The target is the bacterial Integrase SAM-like N-terminal domain-containing protein.

Target sequence: MNNLTDREINEAKKRTKYIYPDNISHEHNDCIKIAYEWLDAQKKNKSQTTKRFMLKHYIQEWSGKYISTSDVEVAATLHPEINGQYPFYNISSRLTEPSVSRLENIGEPEHSNTNRNKHKSEIYKLHE

Starting nanobody, numbered sequentially along the chain: QVQLQESGGGLVQAGGSLRLSCAASGRSGVIALNGWYRQAPGKERELVATIFFNGATKYADSVRGRFTIARDNAKNTVYLQMNSLNPEDTAVYYCNALVLRREDDYLYEYWGQGTQVTVSS

Here is the predicted structure of the unmutated complex.
């Protein structure tokens, strides 16, 4: 899903149960769209996992942009197949590396010198 | 810097009940998950019950229907109500917490020192 509207995102913020309700941080709705694309690429399970993922960090490194925990929480709220609570969602422990083509319509990618340099394909078992 | 302290263990006859408590203290972020584990002599530590920040719970098959995990956020305390105890429940019970730290959004794991539960026949 690559056409989330600002209206849909802003409505989702109102219903998101943030893990840090006193410290909600959103720099731009594009950060939420990036988190959504990463989550959408993952296989979904019936129930939330207890696997200790470094979710926002994986998404930041994949995308090259700063992504807050709040951004991931709104993205999870928006996704029709995701349930659970940050960082424990119903996504497979066999992570799928999303194609960078998912980012093409979400604003300009960063140049090659930041969080993308920390990106490690080996954490992913599957690749788009 | 989260410290976990278990209490409520002891000796009980088969068929009886115990309630374990796990009080958290010290500076912490958000406890995203609490768990109770147990370790019998000569065995590996095993997960017994889990409670997530949103209140969802999971149980090991061996305790389902007999044990209940609950959390009192005002007291920063997690409980394990253990009913219909049998000798195979004899173990040291440990609580743990996965804490999401505000400063870096990493999960940190903390363990209590354990409390002995002994179920006699």

Nothing was measured at the bench; all structures and effects on binding are model predictions.

The first mutant, L98→F with L100→D in CDR3, was predicted to be very harmful. F98 kept contact with target R52 but lost F88. D100 still hydrogen-bonded to target Y20 but no longer reached I19 or Y86, and the binder shifted on the target. A carboxylate probably suits this largely nonpolar patch poorly, although the substitutions were not tested separately.

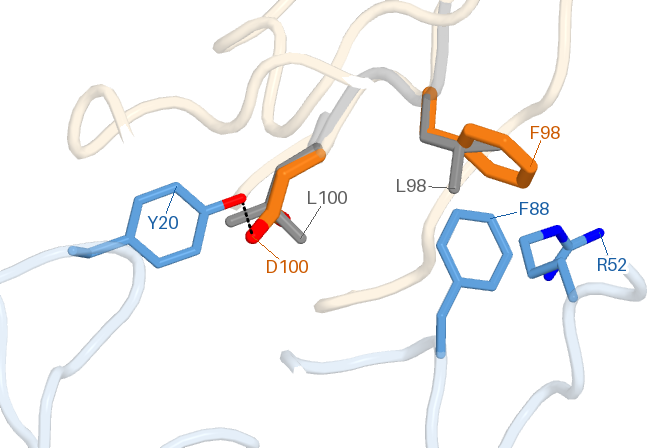
L98→F and L100→D near target Y20, R52 and F88, with the old binder laid onto the new pose (old side chains gray, new ones orange, target residues blue). Here and below, any dashes link polar atoms that lie close in one sampled model; the text counts only contacts that most of the models share.

L100→R with D105→E, both in CDR3, greatly underperformed the parent (the best design so far, here the starting one) in silico. The complex could not be modelled reliably. R100 put a charge in place of the leucine lying against target I19, Y20 and Y86. E105 lengthened a side chain that had formed a salt bridge with target K56 and hydrogen bonds with Y20 and T69. Either could have disturbed the loop.

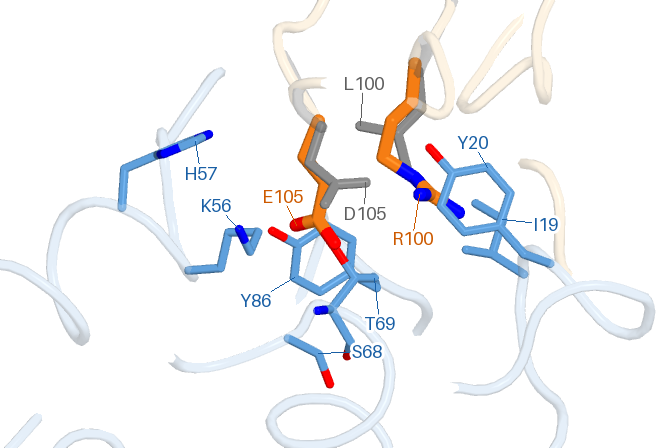
L100→R and D105→E laid onto the parent's pose, near target I19, Y20, K56, T69 and Y86.

With V30→L in CDR1 and L98→N in CDR3, the modelled interface improved, and this mutant became the parent. L30 retained target I19 but not Y20, and N98 retained target R52 but not F88. Binder F52 gained target T49 and binder E109 lay against R52, while two hydrogen bonds to target Y20 disappeared. A polar amide may suit the neighborhood of an arginine, but the contacts do not clearly explain the gain.

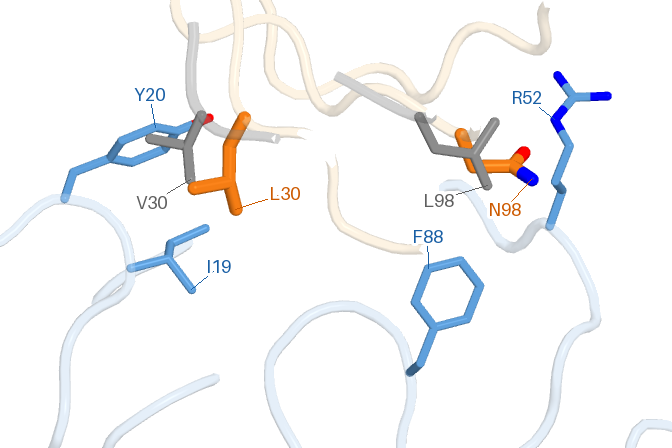
V30→L and L98→N with target I19, Y20, R52 and F88.

L33→I in CDR1 with F53→W in CDR2 was predicted to destabilize the complex severely, and no dependable binding mode emerged. In the parent, L33 had rested against target T50 and F88, and F53 against target Q85. Branching close to the backbone at position 33, or the larger ring at 53, may have been hard to accommodate.

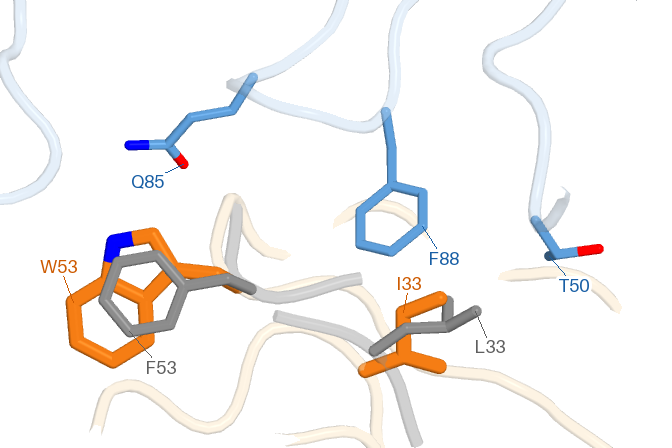
L33→I and F53→W with target T50, Q85 and F88.

The single CDR3 substitution L100→I was expected to reduce affinity. Isoleucine kept target Y86, reached P87 and made a backbone hydrogen bond to Y20, but gave up leucine's packing against I19 and Y20. A salt bridge between binder E109 and target R52 did not compensate. Since the two side chains are isomers, shape appears to matter here as well as hydrophobicity.

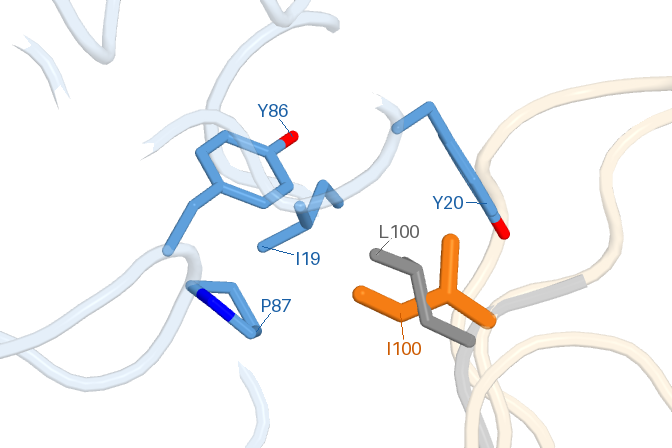
L100→I with target I19, Y20, Y86 and P87.

Combining L33→V in CDR1 with D105→Y in CDR3 was predicted to be harmless but no help, and the parent was kept. V33 held target F88 and released T50. Y105 lost the contact with target K56 and the hydrogen bond to T69, instead lying against Y20, T69 and Y86 and hydrogen-bonding to N23. Gains and losses may have balanced, and an acid was evidently not essential at position 105.

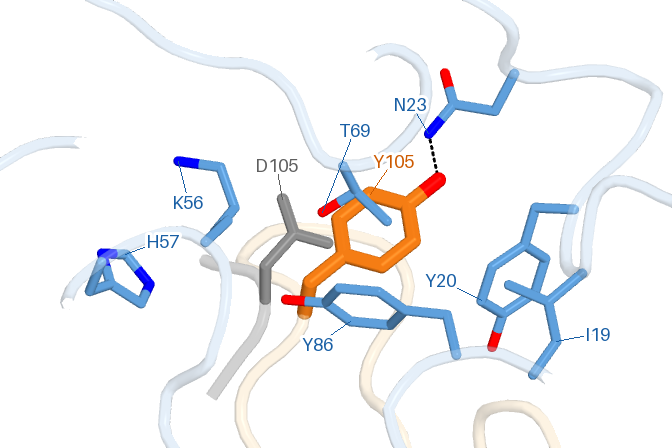
D105→Y with target Y20, N23, K56, T69 and Y86.

The mutant carrying F52→M in CDR2 and D104→G in CDR3 underperformed by a wide margin in silico, with no well-defined placement on the target. Binder F52 had spanned target Q48, T49, T50 and F88, a surface that flexible methionine may cover less well than a flat ring. D104 had bonded to target H57 through the backbone, which glycine could also do, though it might loosen the loop.

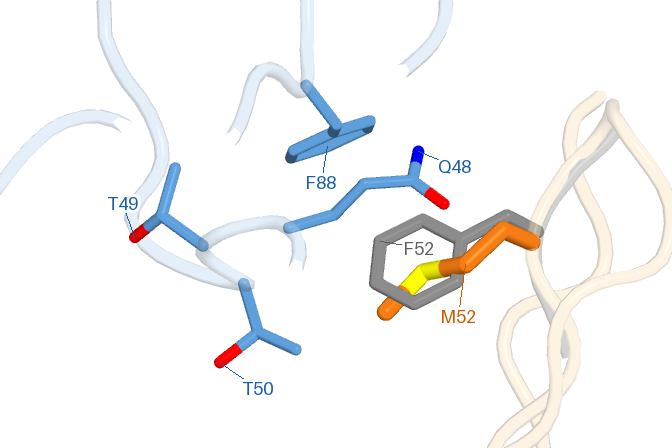
F52→M laid onto the parent's pose, near target Q48, T49, T50 and F88.

The modelled interface deteriorated with Y106→D and L107→I in CDR3. Y106 had covered target M54 and H57, whereas D106 only grazed M54. I107 kept target R52, P87 and F88 but lost M54 and a backbone hydrogen bond to R52. Salt bridges from binder D105 to target K56 and from binder E109 to target R52 did not offset this, suggesting that covering M54 and H57 was worth more.

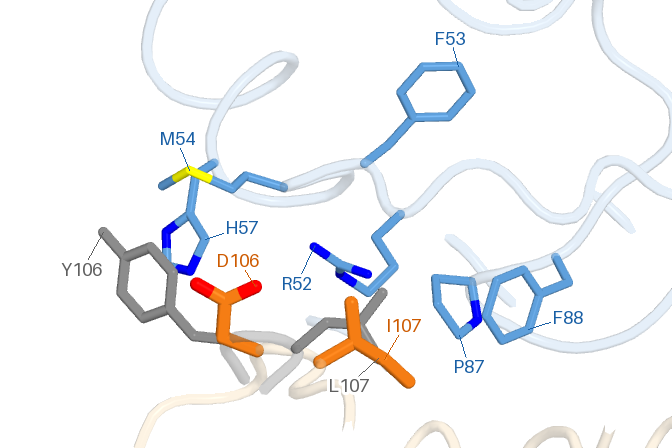
Y106→D and L107→I with target R52, M54, H57, P87 and F88.

On its own, F52→Y in CDR2 was predicted to be very harmful, leaving the binder's position uncertain. The only addition was a hydroxyl on the ring that had contacted target Q48, T49, T50 and F88. The site probably lacks either the room or a hydrogen-bonding partner for that group.

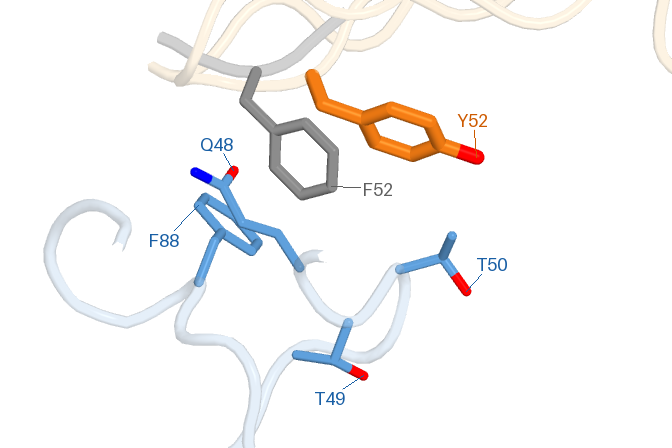
F52→Y with target Q48, T49, T50 and F88.

F53→L, also in CDR2, was expected to enhance affinity and was carried forward. Leucine touched target Q85 just as phenylalanine had, and the only new interaction was the salt bridge from binder E109 to target R52. That bridge had also appeared in weaker mutants, so it is an insufficient explanation. A smaller side chain may simply fit more easily beside Q85.

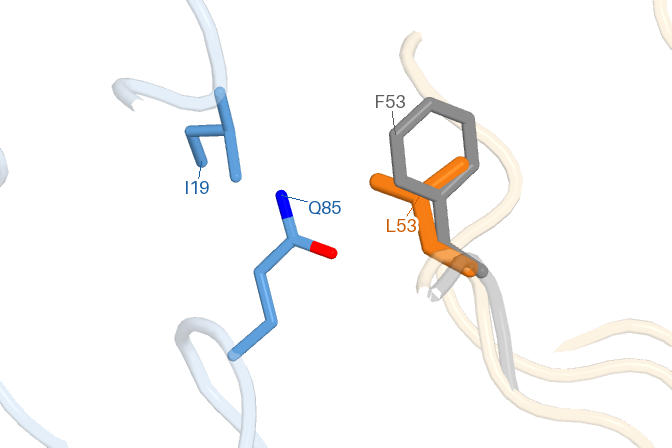
F53→L with target I19 and Q85.

Y106→F with L107→V in CDR3 performed about as well as the parent in silico and was not adopted. F106 preserved the contacts with target M54 and H57, suggesting that the ring mattered more than the hydroxyl. The shorter V107 kept target R52 and P87 but lost M54 and F88. Binder N98 picked up F88 and binder D105 reached target Y86, which may have compensated.

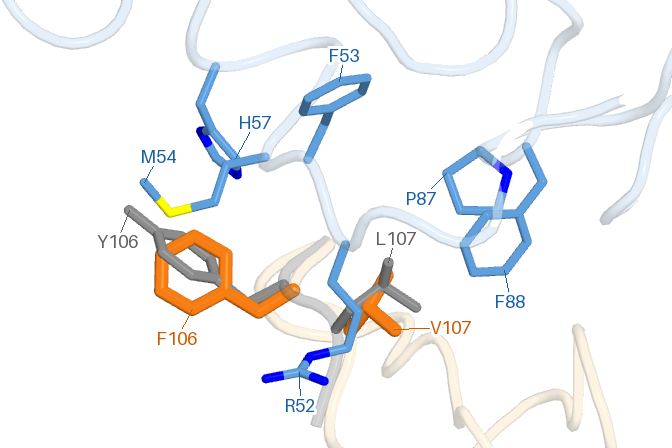
Y106→F and L107→V with target R52, M54, H57, P87 and F88.

L33→A in CDR1 together with D105→W in CDR3 was predicted to stabilize the complex, giving a new parent. A33 kept target F88 and released target T50, which the binder's own T50 now contacted. W105 traded a hydrogen bond to target T69 for packing across Y20, K56 and T69. Binder L30 gained a backbone hydrogen bond to target Y20, and binder L53 reached target I19. The broad indole plausibly buried more surface than aspartate, but its effect cannot be separated from that of the alanine.

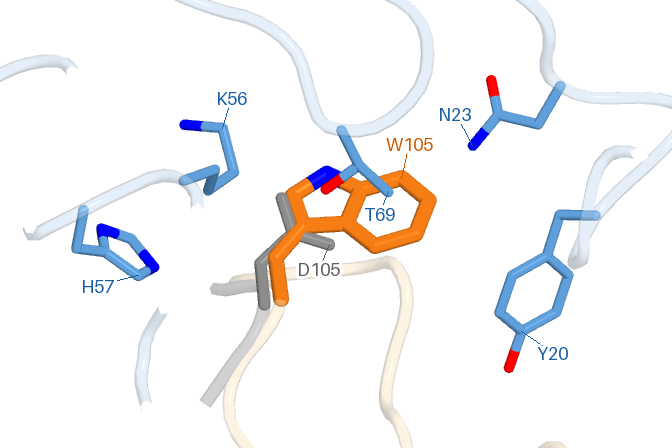
D105→W with target Y20, N23, K56, H57 and T69.

The CDR1 substitution L30→W underperformed in silico. Leucine had contacted target I19 and Y20, with a backbone hydrogen bond to the latter, whereas tryptophan kept only the packing against Y20. Binder R102 also lost target N23. The indole may have been too bulky to sit as leucine did.

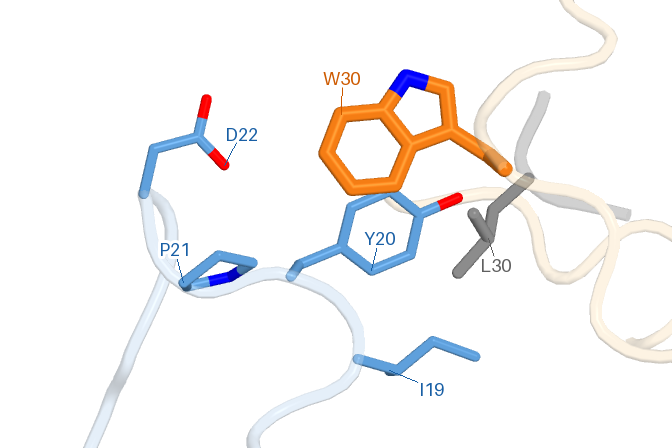
L30→W with target I19, Y20, P21 and D22.

G29→W in CDR1 with E109→D in CDR3 was predicted to be harmful. Like glycine, W29 made only marginal contact with target Y20, and D109 kept both the packing and the salt bridge with target R52. Binder Y37 and N96 gained hydrogen bonds to R52, while binder N98 lost contact with it. These changes do not readily explain the decline; the shorter acid or the loss of glycine's flexibility could have contributed.

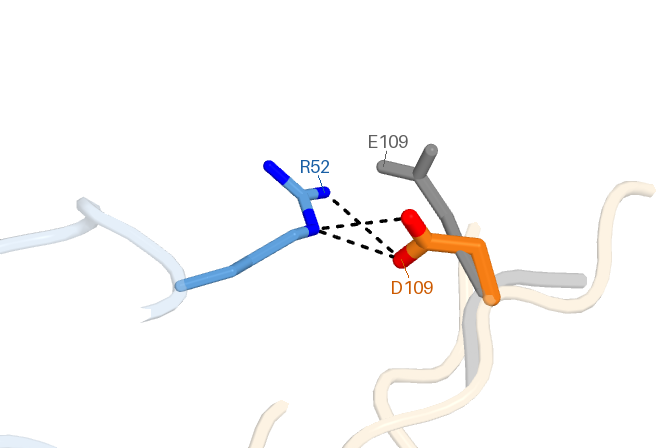
E109→D with target R52.

Pairing L100→Y with E109→K in CDR3 was expected to reduce affinity sharply, and no credible complex was obtained. Lysine put a positive charge where glutamate had paired with target R52, probably turning attraction into repulsion. Tyrosine may also have crowded the space that leucine filled among target I19, Y20 and Y86.

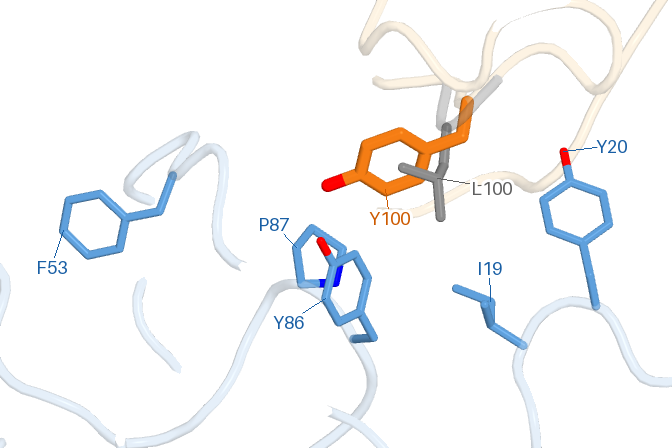
L100→Y and E109→K laid onto the parent's pose, near target I19, Y20, Y86 and P87.

With L30→Y in CDR1, the modelled interface deteriorated. Tyrosine reproduced leucine's contacts with target I19 and Y20, including the backbone hydrogen bond, but binder L100 lost its packing against Y20. As with tryptophan, a large ring here seemed to disturb neighboring contacts around Y20.

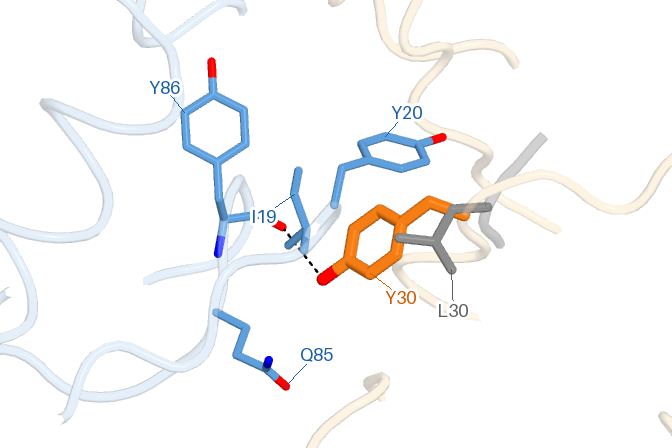
L30→Y with target I19, Y20, Q85 and Y86.

The best design carried V30→L, L33→A, F53→L, L98→N and D105→W. It greatly outperformed the starting nanobody in silico, and its interface was predicted with confidence.

Final sequence: QVQLQESGGGLVQAGGSLRLSCAASGRSGLIAANGWYRQAPGKERELVATIFLNGATKYADSVRGRFTIARDNAKNTVYLQMNSLNPEDTAVYYCNANVLRREDWYLYEYWGQGTQVTVSS

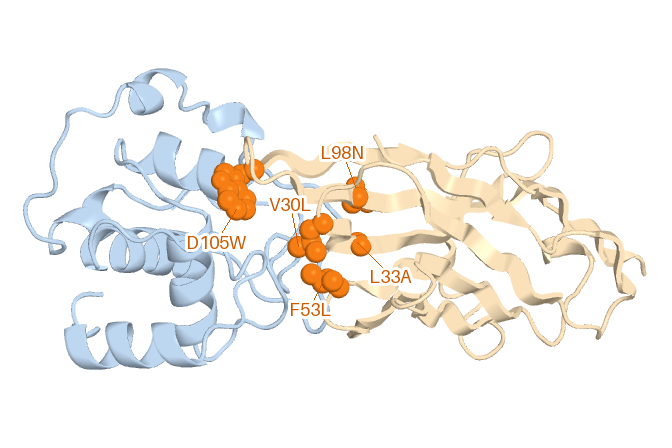
The whole final complex, with the target in pale blue, the binder in pale orange and the side chains that differ from the start as orange spheres.

Overall, the predictions favor a binder that covers this target's exposed nonpolar groups with closely fitting side chains. Around target I19 and Y20, they favor leucine at binder positions 30 and 100. Large aromatics at 30 and isoleucine at 100 are best avoided, and every pair that put a charge or tyrosine at 100 fared much worse. Target Q48, T49, T50 and F88 call for phenylalanine at binder position 52, without an added hydroxyl, while leucine is preferred to phenylalanine at binder 53, beside target Q85.

In CDR3, the predictions favor an aromatic ring at 106 over target M54 and H57, and an aliphatic residue such as leucine at 107 against target R52, P87 and F88. Target R52 is best met by glutamate at binder 109, with asparagine accommodated at 98 and a positive charge at 109 probably to be avoided. Tryptophan at binder 105, across target Y20, K56 and T69, is favored in combination with a small alanine at binder 33 beside target F88.